# Reading a Designed Interface: UPF0102 Protein ET996_03845

The target is UPF0102 protein ET996_03845, from Actinomycetes.

Target sequence: MCARRWQMTHGVSDRRETGVSGEDIAAVHLARRGWLIVARNWRCRSGEIDIIARDPDGVLVVVEVKTRRGLGFGDPLESLTYAKVRRLKGLAMEWVRSQEDAVGPVRLDAIGVLLDADAAPRLRHVRNLEQP

Starting binder, a 93-residue minibinder: DHEDGFSAEEVVAILSRYLRRIDASDDQTLIAFLSVASAAVRFFGPGNAEIRAVLRAIAEHPRTRAVMAKARRQGDDSVRLFARVADRLRREQ

Folding the sequences together gives this model.
């Protein structure tokens, strides 16, 4: 198993600043890596997309963010099932249809964020959820 | 040679990239920019003059002001954190 897949997100360790969410941490992490955030919390009647962004190569990516808080130690991405990935794809297609111009193909990614009151947040980015 | 967390230079680079794209961005993308800018600044606090200068340019941009006003009318609090940052910058003048 990939025991070293979690990355620490140093600089976000002060729990006294409680207004920073797991989605905020994920979005800033992507921006730091050269991604362009296109939208956050996009809603339609079918549900919500957490982050829509372009990666540094210009690829449009829909990103699902899963956050766990407190003393729980499970992988936040455990809850990301095949059925949920299919629903996320449907949401991505709805977003594509809402754009005036063609936006090209869309990749689906997930980011797990572990929030601990006493330690720096940890982050794991899984690329291309549709690839088995 | 790397310190943990963001450097001020990285924050300036993120914010400057967003400033350059404001006119080309729709309202939804601009709201997303403001949310990231707010979060990134909270990593560093208020002390860096270059960060403050770029944030002020973002906050004073006509598109930002229009989007902020629209969000207030709609009760949309997605820009609330940035509004606090912008108010703080105004008081420092």
């Amino acid at each position: 198993m990939c025991a070293r897949r979690w990355q620490m997100t140093h600089g976000v360790s002060d729990r006294r600043e409680t207004g920073v969410s797991g989605e905020d941490i994920a979005a800033v992490h992507l921006a730091r890596r050269g991604w362009l955030i296109v939208a956050r919390n996009w809603r339609c009647r079918s549900g919500e997309i957490d982050i829509i962004a372009r990666d540094p190569d210009g690829v449009l990516v829909v990103v699902e963010v899963k956050t766990r808080r407190g003393l729980g130690f499970g992988d936040p991405l455990e809850s990301l099932t095949y059925a949920k990935v299919r629903r996320l794809k449907g949401l991505a297609m709805e977003w594509v249809r809402s754009q005036e111009d063609a936006v090209g193909p869309v990749r689906l990614d997930a980011i797990g964020v572990l929030l601990d009151a006493d330690a720096a947040p940890r982050l794991r980015h899984v690329r291309n959820l549709e690839q088995p | 040679d790397h310190e943990d967390g963001f450097s001020a230079e990285e924050v300036v680079a993120i914010l400057s990239r967003y400033l350059r794209r404001i006119d080309a961005s729709d309202d939804q993308t601009l709201i997303a920019f403001l949310s990231v800018a707010s979060a990134a600044v909270r990593f560093f606090g208020p002390g860096n003059a270059e960060i403050r200068a770029v944030l002020r340019a973002i906050a004073e941009h006509p598109r930002t002001r229009a989007v902020m006003a629209k969000a207030r009318r709609q009760g949309d609090d997605s820009v609330r954190l940035f509004a606090r940052v912008a108010d703080r910058l105004r008081r420092e003048q």

Every structure and every outcome below was computed by a model; none has been tested in the laboratory.

## F33Q + A40V

Both edits fell on the binder's second helix. In the starting design, the baseline here, Phe33 lay against the target's Leu36, while Ala40 made only slight contact with Val28. The variant ranked better than the baseline, so both edits were carried forward. The Gln33 side chain hydrogen-bonded to the backbone of the target's Ile37, and Val40 now rested firmly against Val28. Binder Ala32 also gained a contact with Arg40. A likely reason is that valine offered more nonpolar surface to Val28 than alanine had, though the two edits were not separated.

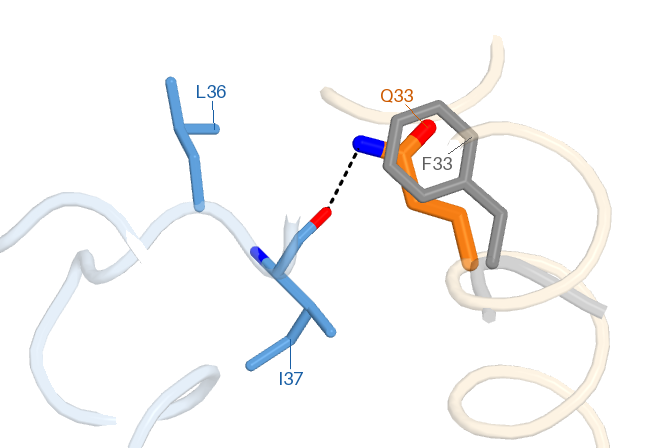
Close-up of F33Q, with the old side chain in gray, the new one in orange and the target's Leu36 and Ile37 in blue. Throughout, dashed lines are the polar contacts of just the one model drawn; the text counts only contacts that most of the models share.

## A32E + A39P

These edits replaced two small residues on helix 2. Binder Ala32 sat against the target's Ala39 and Arg40, and binder Ala39 sat against Asp24. Together the changes were predicted to be strongly damaging, and the baseline stayed as it was. The model placed neither new side chain reliably, so there were no new contacts to read. Proline commonly disrupts a helix, which may have contributed, but the pair does not show which edit did more harm.

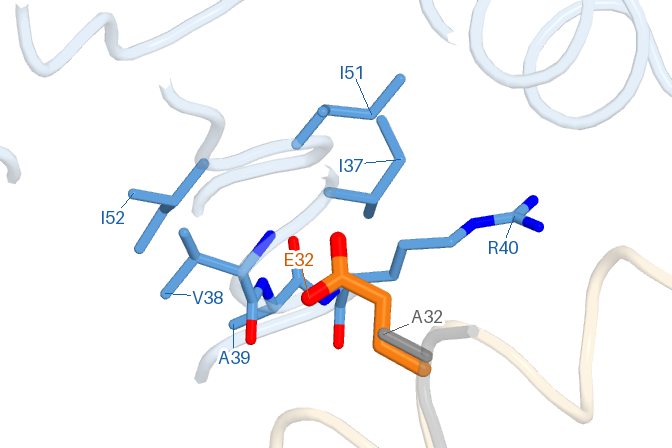
A32E laid onto the earlier design's pose, with the target's Ile37, Val38, Ala39, Arg40, Ile51 and Ile52.

## E3Y + R42T

Glu3, in the binder's opening loop, had slight contact with the target's Trp6, Gln7 and Arg32. Arg42, on helix 2, formed a salt bridge with Asp24. The predicted effect of changing both was negative, and the baseline was kept. Tyr3 lay against Pro121 and Leu123 and formed a backbone-to-backbone hydrogen bond with Pro121. Thr42 met Thr18 and Val20, the pose shifted, and binder Phe43 lost its contact with Val28. Uncharged threonine could not preserve the salt bridge, a possible part of the cost.

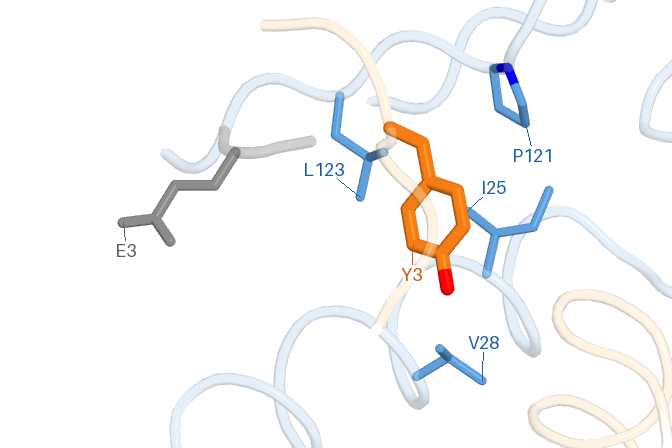
Close-up of E3Y, with the old binder laid onto the new pose and the target's Ile25, Val28, Pro121 and Leu123.

## Y18K + F44W

Tyr18, on helix 1, grazed the target's Ala31 and Ile37. Phe44, on helix 2, made similarly light contact with Thr9. With both replaced, predicted affinity decreased sharply, and neither edit was kept. The new side chains had no dependable placement in the model. Lysine would bring a positive charge toward the nonpolar side chains of Ala31 and Ile37, which may have been unfavorable, but the tryptophan edit's share remains unknown.

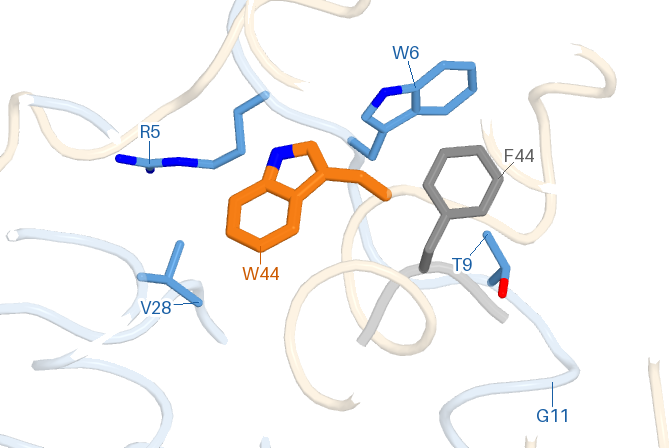
Close-up of F44W, with the target's Arg5, Trp6, Thr9, Gly11 and Val28.

## E10M + P46D

On helix 1, Glu10 formed a salt bridge with the target's Arg32. Pro46, in a binder loop, had no steady contact with the target. This variant ranked far worse, leaving the baseline unchanged. Neither new residue could be placed with confidence. Methionine carries no charge to pair with Arg32, so loss of the salt bridge is a reasonable suspect, although P46D could also have contributed.

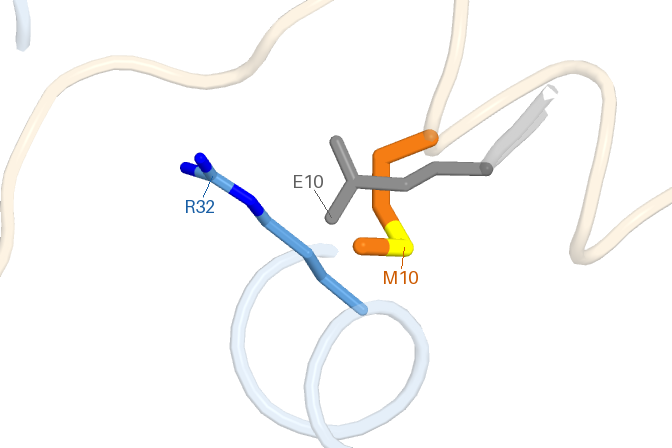
Close-up of E10M beside the target's Arg32.

## R17K + V36E

The Arg17 side chain, on helix 1, hydrogen-bonded to the backbone of the target's Gly34 and lay against Gly34 and Leu36. On helix 2, Val36 rested on Ile37. The paired edits were predicted to be highly deleterious, and the baseline stood. The model gave no trustworthy position for Lys17 or Glu36. Putting a charged glutamate where valine had met isoleucine probably hurt; whether R17K added to the loss cannot be told.

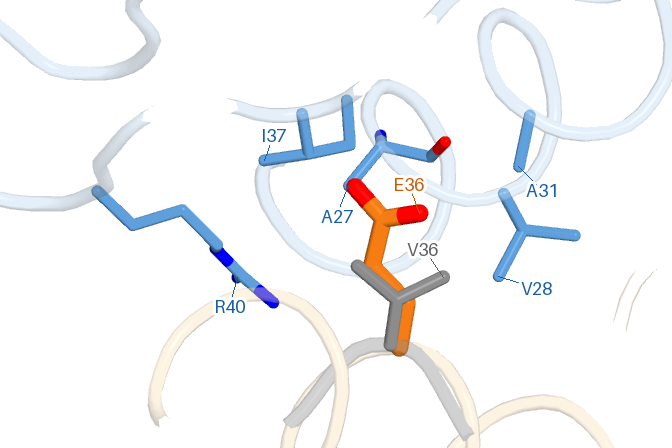
V36E laid onto the earlier design's pose, with the target's Ala27, Val28, Ala31, Ile37 and Arg40.

## Q28Y + S35N

Both residues belonged to helix 2. Gln28 lay against the target's Ala39, and the Ser35 side chain hydrogen-bonded to Arg40. The predicted effect of the double change was strongly negative, so neither edit was adopted. Tyr28 had only a faint contact with Val38, and Asn35 only a faint one with Arg40. Asparagine is polar, like serine, but larger; that difference in size may help explain why the hydrogen bond was not retained.

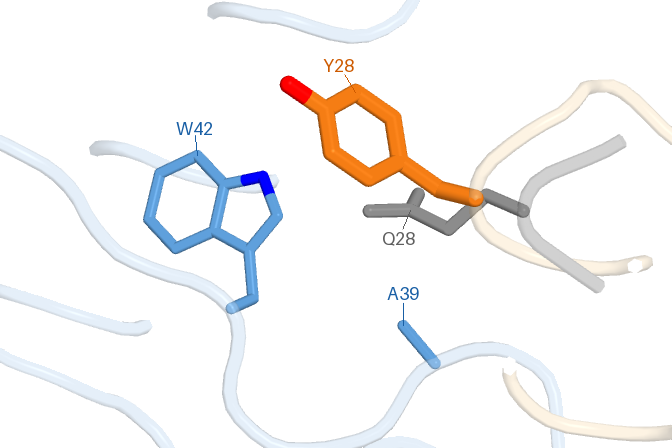
Close-up of Q28Y, with the target's Ala39 and Trp42.

## I14D + Y18L

Ile14 rested against the target's Ala31 and Arg32, one helix turn from Tyr18, which lightly met Ala31 and Ile37. This variant was predicted to be severely damaging, and the baseline remained in place. Asp14 kept only a weak contact with Arg32, and Leu18 had no steady partner. The pose shifted: Thr29 no longer lay against Val38, Ala32 lost Arg40, and Arg42 exchanged its salt bridge with Asp24 for a side-chain hydrogen bond to the backbone of Thr18. Replacing a nonpolar side chain with a charged one beside Ala31 is a plausible cause.

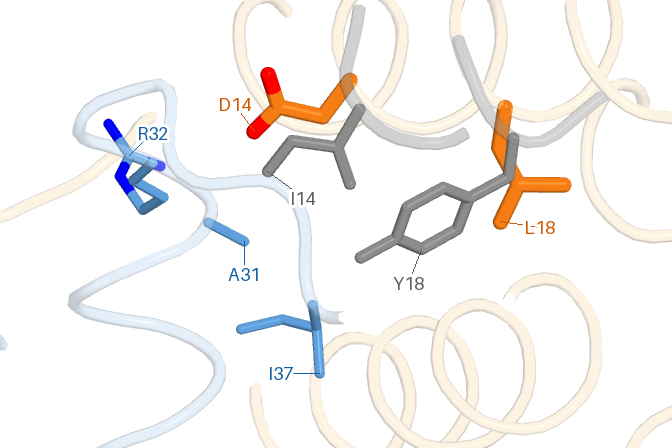
Close-up of I14D and Y18L, with the target's Ala31, Arg32 and Ile37.

## A32G + F44L

Binder Ala32 contacted the target's Ala39 and Arg40, while Phe44 made a slight contact with Thr9. Changing both gave a variant that ranked far worse, and the baseline carried on unaltered. Neither replacement had a reliable modelled placement. Glycine lacks the methyl group that alanine could offer to the target, which may have mattered, but F44L was not tested apart from it.

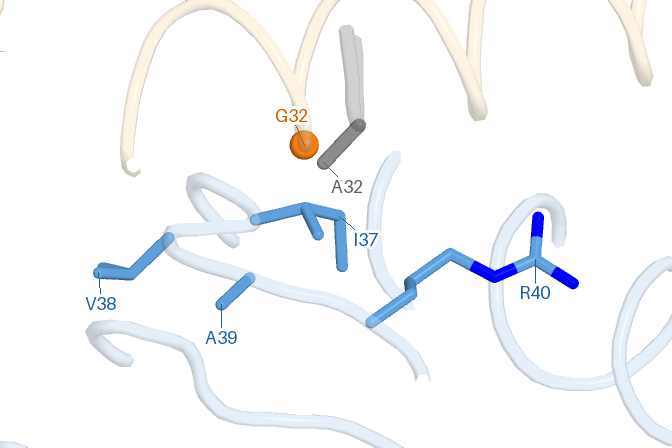
Close-up of A32G, with the target's Ile37, Val38, Ala39 and Arg40.

## T29D + A39D

The Thr29 side chain hydrogen-bonded to the backbone of the target's Val38 and also lay against that residue. Further along helix 2, binder Ala39 met Asp24. With aspartate at both positions, predicted affinity fell steeply; the baseline was retained. The model could not settle either aspartate. At position 39, a second negative charge near Asp24 would be expected to repel it, though T29D may have been costly too.

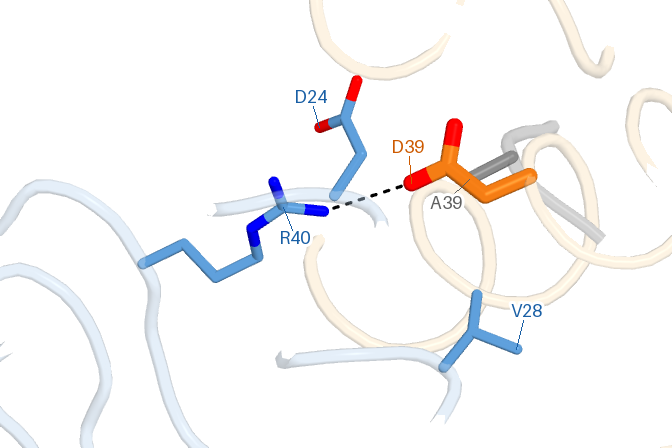
Close-up of A39D, with the target's Asp24, Val28 and Arg40.

## D1E + E3A

These edits lay in the binder's opening loop. Asp1 formed a backbone-to-backbone hydrogen bond with the target's Leu123, and Glu3 lightly met Trp6, Gln7 and Arg32. The combination was predicted to be neutral, and the baseline was not replaced. Glu1 kept the bond to Leu123, while Ala3 made slight contact with Pro121 and Leu123. Elsewhere, Arg42 lost its salt bridge with Asp24. Because the bond at position 1 involved the backbone, a longer side chain there may have made little difference.

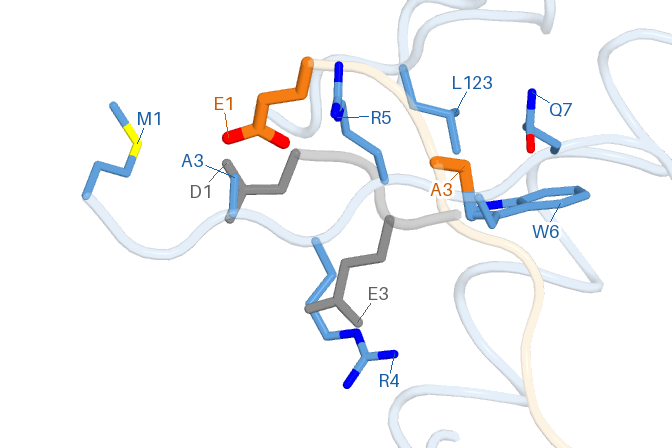
Close-up of E3A and D1E, with the target's Met1, Ala3, Arg4, Arg5, Trp6, Gln7 and Leu123.

## R21Q + A32L

Arg21, on helix 1, lay along the target's Leu36, and binder Ala32 sat against Ala39 and Arg40. The two edits together were predicted to be very damaging, so the baseline was left intact. No dependable contacts emerged for Gln21 or Leu32. Leucine is nonpolar like alanine but considerably larger, so crowding is a possible explanation; the contribution of R21Q is unresolved.

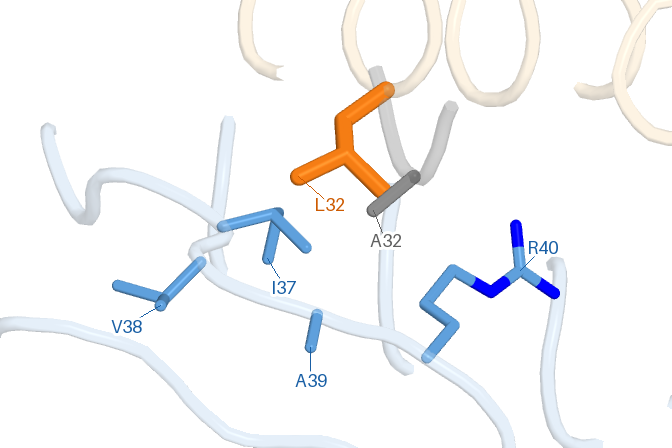
Close-up of A32L, with the target's Ile37, Val38, Ala39 and Arg40.

## H2R + S35G

His2, in the opening loop, rested on the target's Gln7. On helix 2, the Ser35 side chain hydrogen-bonded to Arg40. This variant ranked worse, and the baseline held. Arg2 found no steady partner, Gly35 had only a trace of contact with Arg40, and binder Ala32 lost its own contact with Arg40. Glycine has no side chain with which to replace serine's hydrogen bond, a likely part of the loss.

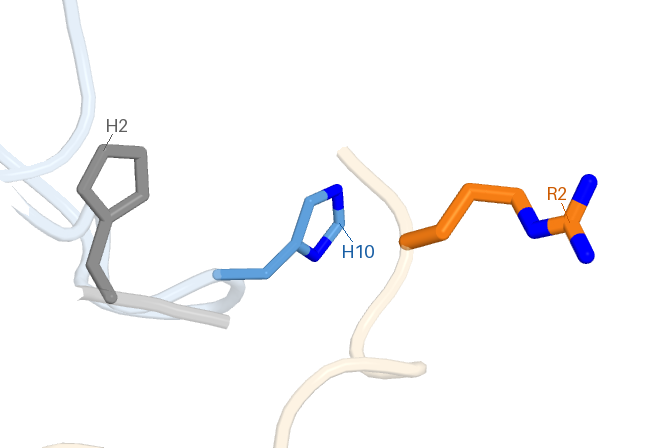
Close-up of H2R, with the old binder laid onto the new pose and the target's His10.

## I14A + F44M

Ile14 lay against the target's Ala31 and Arg32, and Phe44 lightly met Thr9. Trimming one and reshaping the other was predicted to be tolerated, with no clear change in rank, and the baseline stayed. Ala14 still met Ala31 but no longer Arg32; Met44 kept the slight contact with Thr9. Phe6 gained His29 and Tyr18 gained firmer contact with Ala31, while Ala32 lost Arg40. Alanine's nonpolar character may have been enough at position 14.

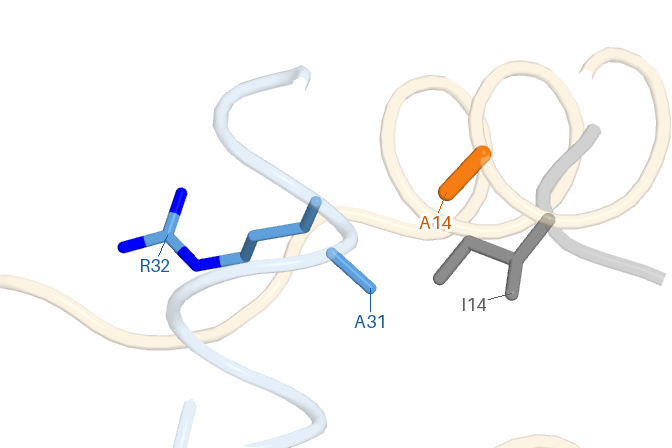
Close-up of I14A, with the target's Ala31 and Arg32.

## H2L + I14L

His2 rested on the target's Gln7, and Ile14 on Ala31 and Arg32. Introducing leucine at both sites left predicted affinity essentially unchanged, and the baseline was not updated. Leu2 had no steady contact. Leu14 stayed against Ala31 but lost Arg32. Leucine and isoleucine are similar in size and both nonpolar, which fits the mild result.

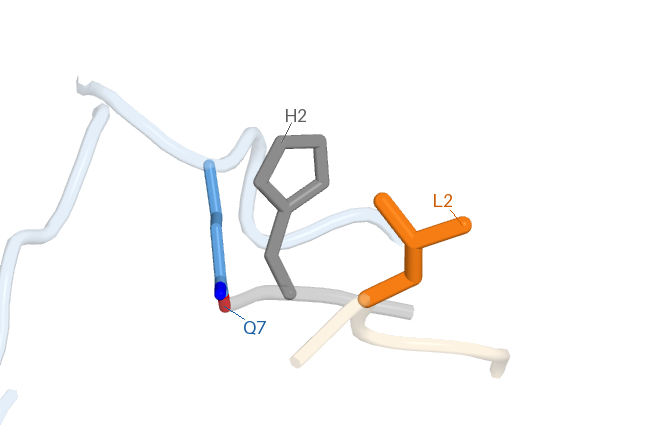
Close-up of H2L, with the old binder laid onto the new pose and the target's Gln7.

## D1M + L81Q

Asp1 formed a backbone-to-backbone hydrogen bond with the target's Leu123. Leu81, on helix 5, had no steady contact with the target. The pair was predicted to be advantageous, and the variant became the new baseline, adding both edits to F33Q and A40V. Yet Met1 lost the bond to Leu123, Gln81 gained no partner, and the pose shifted. The contacts do not explain the improvement, nor do they show which edit was responsible.

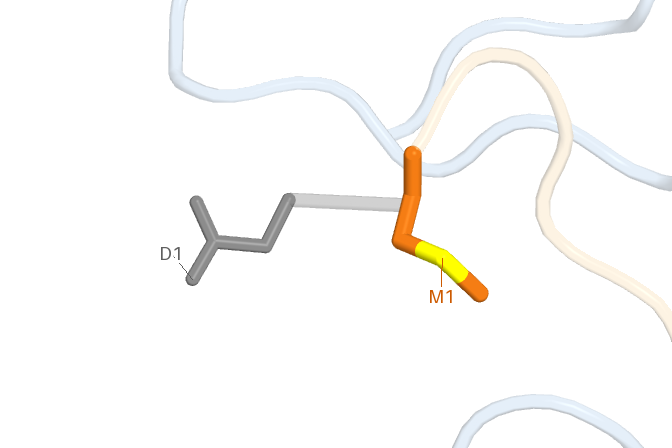
Close-up of D1M, with the old binder laid onto the new pose and no target residue close enough to be drawn.

## H2R + R65Q

In the updated baseline, neither His2, in the opening loop, nor Arg65, on helix 4, had a steady contact with the target. Replacing both was predicted to be neutral, and neither edit was carried forward. Arg2 made slight contact with Ala120 and Pro121, Gln65 made none, and the pose shifted. Such limited new contact is consistent with little change.

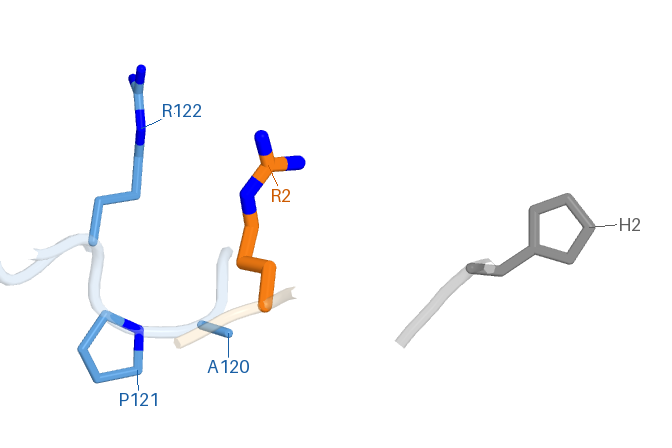
Close-up of H2R, with the old binder laid onto the new pose and the target's Ala120, Pro121 and Arg122.

## The final design

The best design was the D1M + L81Q variant, which also carried F33Q and A40V. It ranked far better than the starting design.

Final binder sequence: MHEDGFSAEEVVAILSRYLRRIDASDDQTLIAQLSVASAVVRFFGPGNAEIRAVLRAIAEHPRTRAVMAKARRQGDDSVRQFARVADRLRREQ

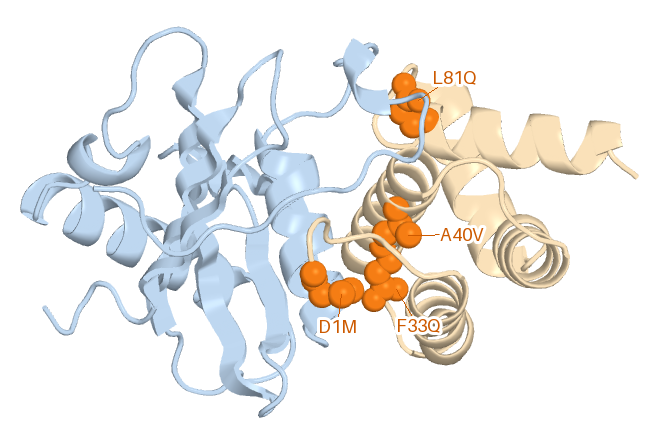
The whole final complex, with the target in pale blue, the binder in pale orange and the side chains that differ from the start as orange spheres.

## What this target wants from a binder

The predictions favor an interface carried by the binder's first two helices. On helix 2, they favor a small alanine at position 32, against the target's Ala39 and Arg40: glutamate, glycine and leucine all appeared in much worse variants, though always with a second edit. Alanine also looks suitable at position 39, near Asp24, where proline and aspartate each featured in a large loss.

Nonpolar side chains suit Val36, facing Ile37, and Val40, facing Val28. Polar groups have their place too: Thr29 meets the backbone of Val38, and Ser35 reaches Arg40. Variants that changed Ser35 to asparagine or glycine both ranked worse. Gln28 is also best kept, as far as its one paired test can show.

On helix 1, Glu10 offers a negative charge to Arg32, while Arg17 and Arg21 lie near Gly34 and Leu36. Position 14 appears to need a nonpolar residue more than one exact shape, since alanine and leucine were tolerated, whereas the variant with aspartate fared far worse. Tyr18 is a cautious choice to keep, because both variants that changed it lost heavily alongside other edits.

The opening loop seems more forgiving, especially at position 2. The Arg42 salt bridge with Asp24 may be helpful but not essential: it disappeared in the neutral D1E + E3A variant. Above all, the predictions advise against placing charge on the nonpolar contacts or adding negative charge beside Asp24. Since the edits were tested in pairs, these remain working preferences, not settled rules.